# Interface edits in a nanobody against DNA damage-inducible protein I

The target is DNA damage-inducible protein I: MRVEVTIDKTRPLPAGAIEALTGELGKRVNRQFPDAVVHVRYAGANGLSVLGGAKTDRDLIEEILQETWESADEWFSAE

The starting nanobody, numbered sequentially along its chain, is: DVQLVESGGGLVQPGGSLRLSCAASGFTSSIRYMGWFRQAPGKEREFIGAINWRRGRTYYAISERGRFTISRDNSKNTLYLQMNSLRPEDTAVYYCAATSRSVFPITDPGLWKYWGQGTLVTVSS

Predicted structure:
């Protein structure tokens, strides 16, 4: 399973945030999908792409992404 | 298209409670998320929380965890916001919003397509 997250490059995240998001999202996704590989990169729009797994796995990964984003103060400090 | 109508706003004393409602109509089968935002005078719209309409999973802004509860009644196509322990700084126009597609981050008001007219909540002695 490959999980690809894209961030709109016209609204960049603070320095270090891409790396921190990749690490935290990877950790949370691997709790349910141990073999999943997570990538986060800038692109032309925000997006989520999941290759492999069942169709319902994408919904679960989207929920994990939303929760990870909502809890950014737990895993990232922009100082 | 989807139409949203908020109700339940008003004047409440500090420490009080208020329940907001948002009735959805039109092409409601397309709704993926519904949520609540607020806007105090001179400030930008602030995310309060959201619910995945079909799955029922809720998301809350960190600052609002514990005081506010989002729920829904799918049979009435109605979203609710229960607000407890209200403070003067909760004074704002509260907006219901909906989107028909997967979006992230769900906290960005610019990604939500459908908006209600807003309902004023005033918390004052």
């Amino acid at each position: 399973m490959r999980v690809e997250v894209t961030i709109d490059k016209t609204r960049p995240l603070p320095a270090g945030a891409i790396e921190a998001l990749t690490g935290e999202l990877g950790k949370r996704v691997n709790r349910q999908f141990p073999d999943a590989v997570v990538h986060v990169r800038y692109a032309g729009a925000n997006g989520l792409s999941v290759l492999g797994g069942a169709k319902t796995d994408r919904d679960l990964i989207e929920e994990i992404l939303q929760e990870t984003w909502e809890s950014a103060d737990e895993w990232f400090s922009a100082e | 298209d989807v139409q949203l109508v908020e109700s339940g706003g008003g004047l409440v004393q500090p420490g009080g409670s208020l329940r907001l409602s948002c009735a959805a109509s039109g092409f409601t089968s397309s709704i993926r998320y519904m949520g609540w935002f607020r806007q105090a005078p001179g400030k930008e719209r602030e995310f309060i929380g959201a619910i995945n309409w079909r799955r029922g999973r809720t998301y809350y802004a960190i600052s609002e965890r514990g005081r506010f509860t989002i729920s829904r009644d799918n049979s009435k196509n109605t979203l609710y916001l229960q607000m407890n322990s209200l403070r003067p700084e909760d004074t704002a126009v509260y907006y219901c919003a909906a989107t028909s597609r997967s979006v992230f981050p769900i906290t960005d008001p610019g990604l939500w397509k459908y908006w209600g007219q807003g309902t004023l909540v005033t918390v004052s002695s």

All structures and effects on binding are computational predictions, not measurements.

## 1. F104I and L111N

Both edits lie in CDR3 of the starting nanobody, the initial reference. Phe104 rests against target Asn46, Leu65 and Trp69 and hydrogen-bonds to Asn46 through its backbone, while Leu111 grazes Asn46. My guess is that the pair weakens binding, and the reference stays. No reliable pose emerges, but isoleucine may cover the hydrophobic patch less fully than a ring.

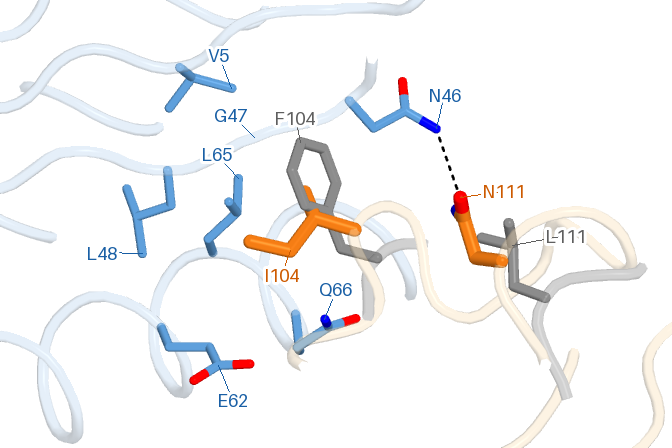
F104I and L111N near target Asn46 and Leu65, with old side chains gray, new ones orange and target residues blue. Here and below, any dashes link polar atoms that lie close in one sampled model; the text counts only contacts that most of the models share.

## 2. R55K and T107H

Arg55 in CDR2 forms a salt bridge with target Glu63, and Thr107 in CDR3 lightly touches target Trp69 and Glu70. For predicted binding, these edits are roughly neutral and are not retained. The pose is uncertain, though lysine preserves the charge that suits Glu63.

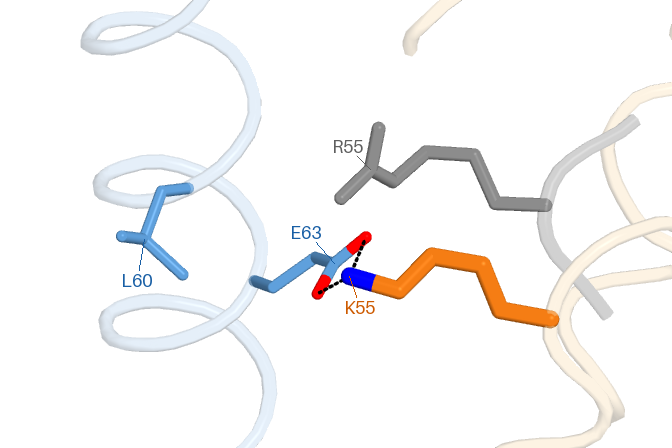
R55K beside target Leu60 and Glu63.

## 3. R32Y

Arg32 in CDR1 pairs with target Asp59 and Glu62 but lies near the target's like-charged Arg58. The variant shows improved predicted binding and becomes the reference. Tyr32 only brushes these three residues, suggesting that relief from repulsion outweighs the lost salt bridges.

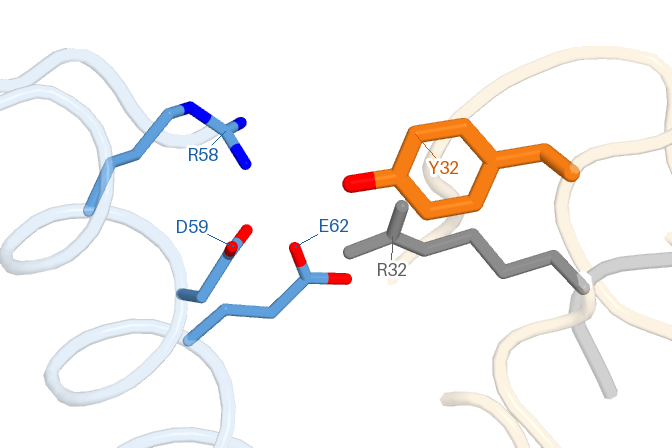
R32Y beside target Arg58, Asp59 and Glu62.

## 4. I106V

Ile106 in CDR3 lies against target Gln66 and hydrogen-bonds to it through the backbone. Following I106V, computed binding is enhanced, and the edit is kept. Val106 preserves both contacts, while binder Tyr33 gains a hydrogen bond to target Gln66, the binder's Tyr60 backbone bonds to target Glu70, and binder Ile62 meets target Asp73. The smaller side chain may let the nanobody settle closer.

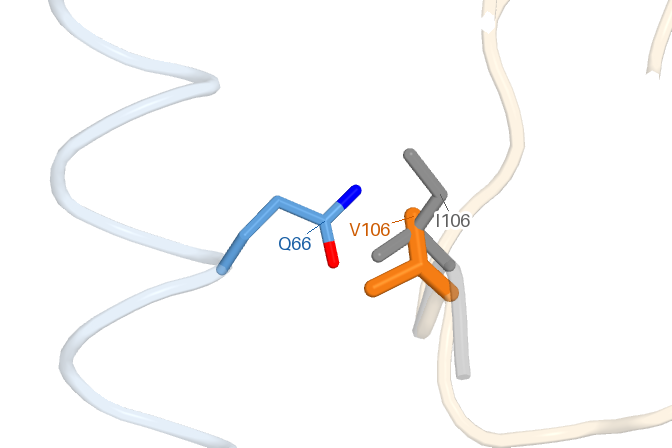
I106V against target Gln66.

## 5. S102E and V106T

In CDR3, Ser102 hydrogen-bonds to target Glu62, and Val106 contacts target Gln66. I expect these edits to weaken binding greatly, so the reference stands. The variant cannot be placed reliably. Glutamate probably repels Glu62, although the polar threonine may also contribute.

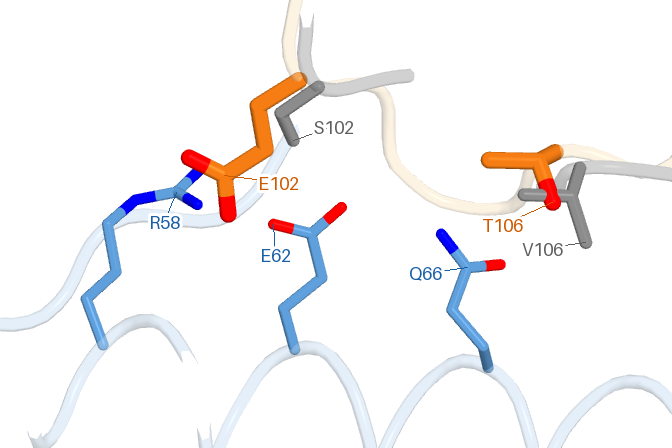
S102E and V106T laid onto the reference pose, near target Arg58, Glu62 and Gln66.

## 6. F104Q, T107S and L111E

In the reference's CDR3, Phe104 contacts target Leu65 and Trp69, Thr107 skims Trp69, and Leu111 has no stable partner. For predicted binding, the combination is highly beneficial, and it becomes the reference.

Gln104 touches Leu65 and hydrogen-bonds to target Trp69, to the backbone of target Thr6 and Gly47 and, through its own backbone, to target Asn46. Glu111 also bonds to Asn46, Ser107 makes no lasting contact, and binder Arg57 reaches target Glu67. The new polar contacts may explain the gain, but no edit can be credited alone.

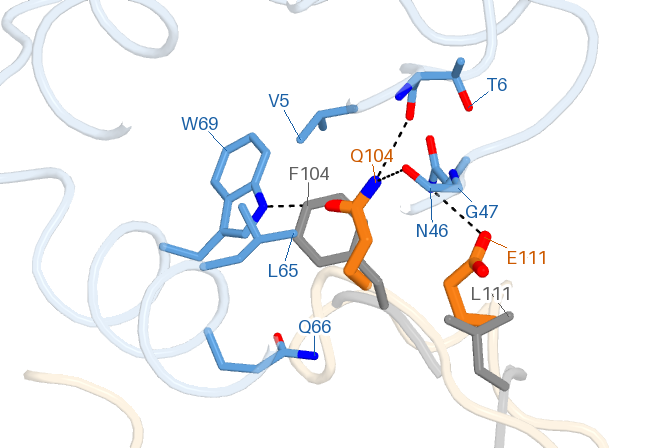
F104Q and L111E among target Thr6, Asn46, Gly47, Leu65 and Trp69.

## 7. Y59F and Q104F

Tyr59 in CDR2 leans on target Gln66 and Glu70, while binder Gln104 holds the hydrogen bonds just described. This variant shows improved modelled binding and replaces the reference.

Phe59 lies along target Glu63, Gln66 and Glu67, and Phe104 nestles between the target's strand residues Val5 and Ile7 and helical Leu65 and Trp69. Target Glu70 gains contact with framework Phe47 but loses its bond to binder Tyr60. Hydrophobic burial may repay the lost hydrogen bonds, so glutamine need not have driven the previous gain.

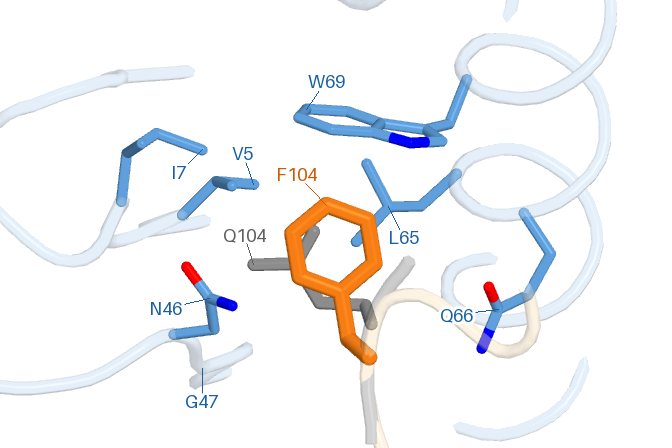
Q104F among target Val5, Ile7, Leu65 and Trp69.

## 8. R55K, R57Y and S107I

Both CDR2 arginines form salt bridges with target Glu63, and binder Ser107 now hydrogen-bonds to target Glu70. Following these edits, predicted binding is sharply reduced, and none is kept. There is no dependable pose. Since R55K is tolerated in design 2, losing the Arg57 charge or the Ser107 hydroxyl seems the likelier cause.

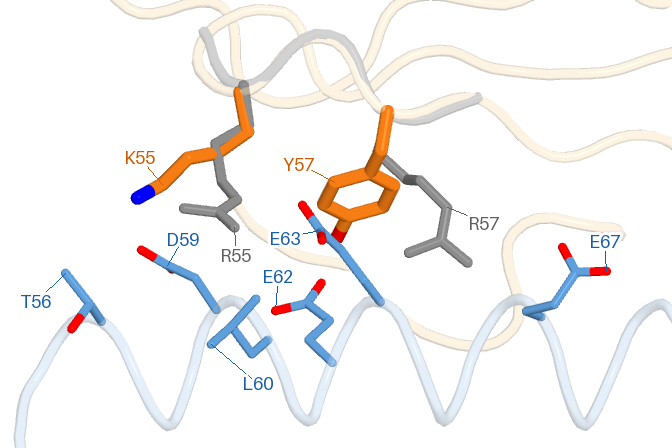
R55K and R57Y laid onto the reference pose, near target Asp59, Glu63 and Glu67.

## 9. S107Q

This edit changes only Ser107, the CDR3 partner of target Glu70. My prediction is that it weakens binding severely, leaving the reference in place. The pose is unresolved. Glutamine can also donate hydrogen bonds, but may be too long to reproduce serine's geometry.

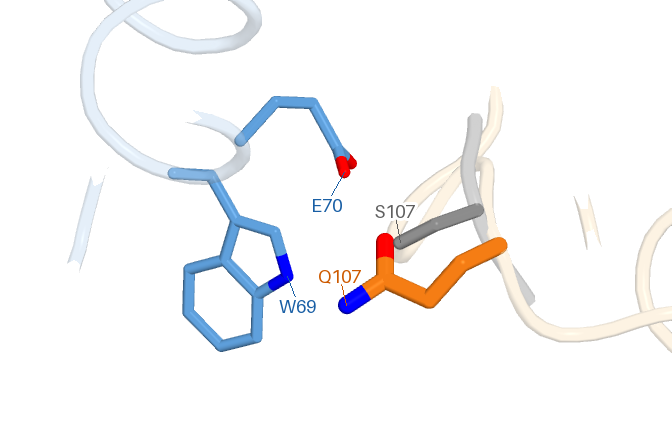
S107Q laid onto the reference pose, beside target Trp69 and Glu70.

## 10. R54K, R57K and F59Y

Within CDR2, Arg54 has no persistent contact, Arg57 pairs with target Glu63, and Phe59 covers target Glu63, Gln66 and Glu67. For computed binding, the set is about neutral and is not adopted. Lys54 stays free, Lys57 moves its salt bridge to Glu67, and Tyr59 keeps the ring's contacts, although binder Arg55 loses its packing against Glu63. Conserving charge and aromatic character appears sufficient here.

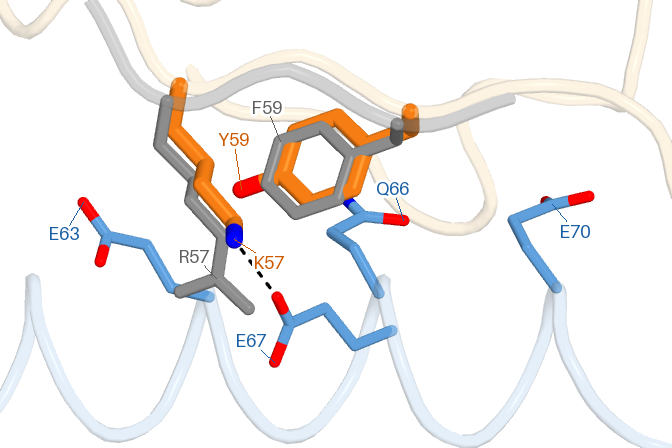
F59Y and R57K along target Glu63, Gln66, Glu67 and Glu70.

## 11. Y33I, F59K and S107R

Tyr33 in CDR1 hydrogen-bonds to target Glu62 and Gln66, binder Phe59 covers the adjacent helical surface, and binder Ser107 bonds to target Glu70. The variant shows greatly reduced predicted binding and is set aside. Without a trustworthy pose the cause is unclear, but two bonding hydroxyls and the Phe59 ring disappear together.

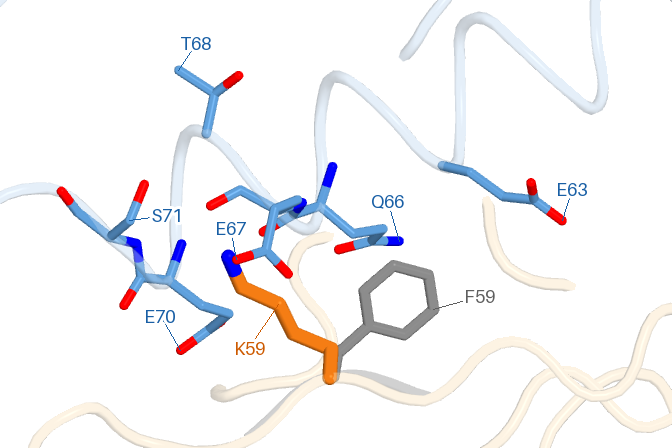
F59K laid onto the reference pose, near target Glu63, Gln66 and Glu67.

## 12. S107G

Glycine removes the side chain through which binder Ser107 reaches target Glu70. Following S107G, modelled binding is much reduced, and serine stays. No clear pose results. The missing hydrogen bond and a more flexible CDR3 are both plausible causes, and small size alone seems insufficient.

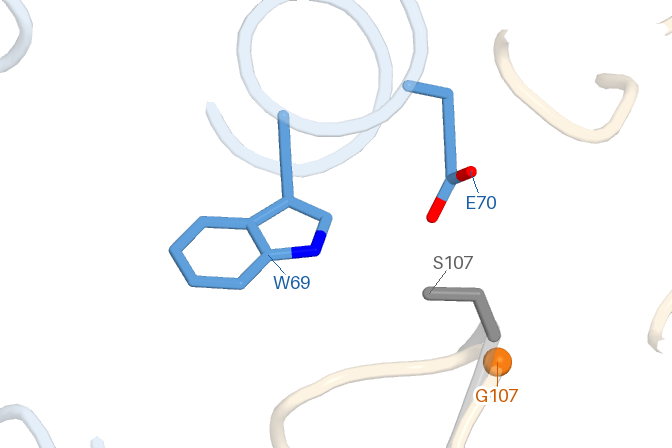
S107G laid onto the reference pose, beside target Trp69 and Glu70.

## 13. V103Y

Val103 in CDR3 bonds to target Gln66 through its backbone. I expect V103Y to weaken binding substantially, so valine remains. Tyr103 keeps that bond, and target Asn46 trades contact with binder Pro105 for binder Phe104. Binder Tyr32 loses the hydrogen bond it makes to target Glu62 in the reference. The bulky ring may disturb the loop, but these modest changes do not fully explain the loss.

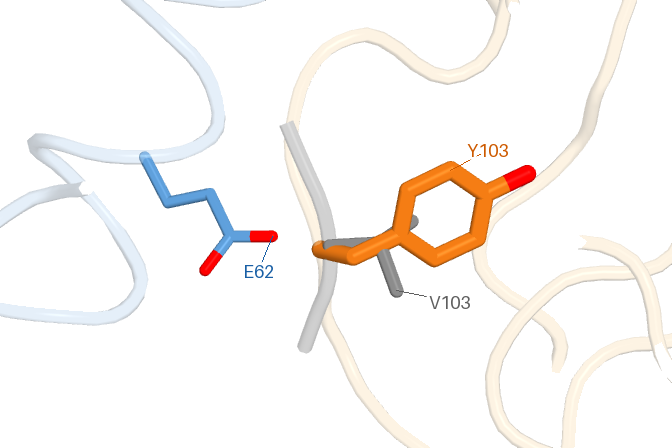
V103Y near target Glu62.

## 14. S102D

Binder Ser102 hydrogen-bonds to both Arg58 and Glu62 of the target. For predicted binding, S102D is strongly detrimental and is dropped. No reliable pose is found. Aspartate could pair with Arg58, but repulsion from Glu62 probably dominates, consistent with design 5.

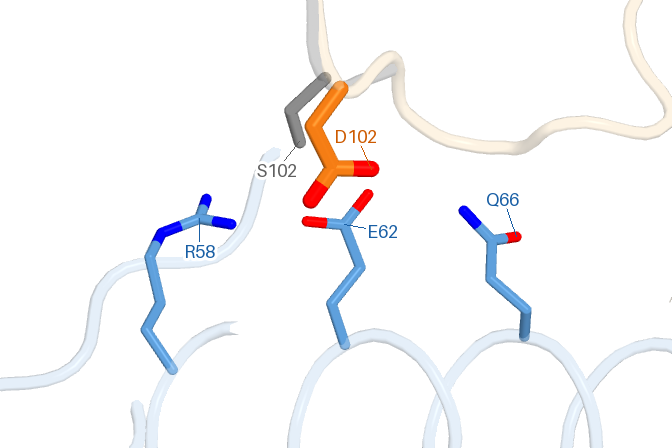
S102D laid onto the reference pose, near target Arg58, Glu62 and Gln66.

## 15. F104K

Binder Phe104 occupies the target patch formed by Val5, Ile7, Leu65 and Trp69. The lysine variant shows far weaker computed binding, and the reference holds. In a shifted pose, Lys104 bonds to the backbone of target Arg11, close to that residue's positive charge, and binder Tyr32 and Tyr33 lose hydrogen bonds. The patch appears to accept neutral glutamine, as in design 6, much more readily than this charge.

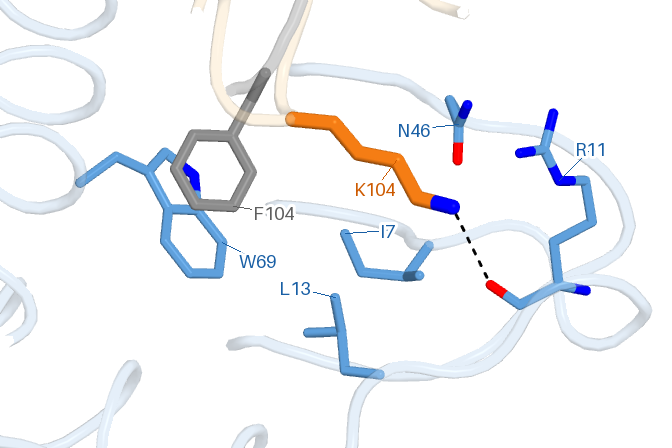
F104K near target Ile7, Arg11 and Trp69, with the reference laid onto the new pose.

## 16. Y32E, F59E and P105M

Binder Tyr32 bonds to target Glu62, binder Phe59 rests on target Glu63, Gln66 and Glu67, and Pro105 in CDR3 contacts target Asn46 and Trp69. Following these edits, predicted binding falls steeply, and all are discarded. The pose is uncertain, but the new carboxylates would face an acidic surface, and replacing proline may loosen CDR3.

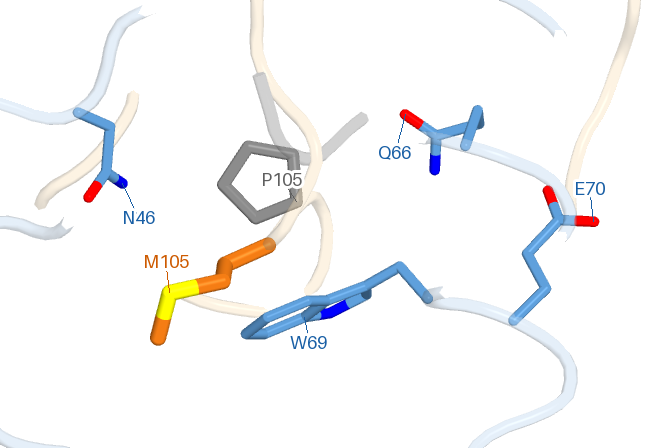
P105M near target Asn46, Gln66, Trp69 and Glu70.

## 17. S102R

Arginine replaces binder Ser102, which links target Arg58 and Glu62. My prediction is that S102R weakens binding greatly, and it is not carried forward. The nanobody shifts, placing Arg102 against target Glu63 and Gln66. Both CDR1 tyrosines lose their bonds to Glu62, with Tyr33 moving to target Glu70. Arginine is probably too large for the site and may be repelled by Arg58.

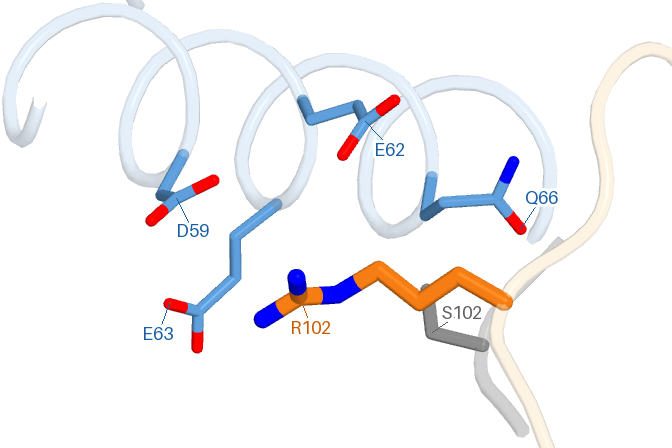
S102R near target Glu62, Glu63 and Gln66, with the reference laid onto the new pose.

## What the predictions favor

Design 7 ranks highest, with far better predicted binding than the start and a confidently modelled interface. It carries R32Y, Y59F, I106V, T107S and L111E.

Its sequence is: DVQLVESGGGLVQPGGSLRLSCAASGFTSSIYYMGWFRQAPGKEREFIGAINWRRGRTFYAISERGRFTISRDNSKNTLYLQMNSLRPEDTAVYYCAATSRSVFPVSDPGEWKYWGQGTLVTVSS

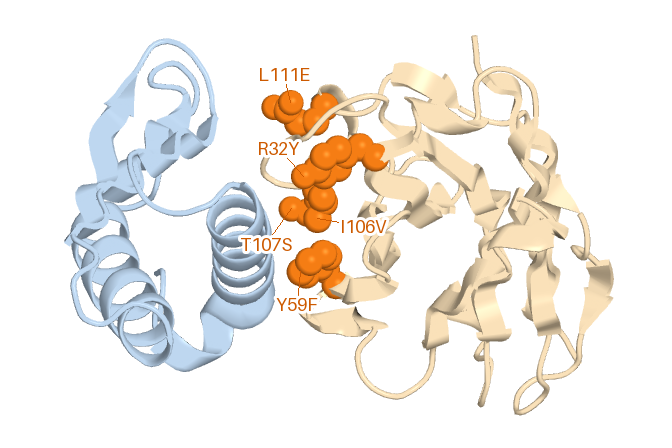
The final complex, with the target pale blue, the binder pale orange and side chains that differ from the start as orange spheres.

The predictions favor a binder that meets the target's acidic helical face with hydroxyl groups: Tyr32, Tyr33 and Ser102 around target Glu62, and Ser107 at target Glu70. In CDR2 they favor positive residues at 55 and 57, near target Glu63 and Glu67, and an aromatic ring at 59, with conservative swaps tolerated.

In CDR3, compact valines suit positions 103 and 106, whose backbones hold target Gln66. Phe104 fills the hydrophobic patch beside target Leu65 and Trp69, with binder Pro105 alongside, although glutamine at 104 offers a polar alternative. The separate value of binder Glu111 is unresolved.

The predictions disfavor either charge at 102, a bulky ring at 103, lysine at 104, and lengthening or removing the Ser107 side chain. Although this face is acidic, they prefer neutral hydrogen-bonding groups to arginine near target Arg58.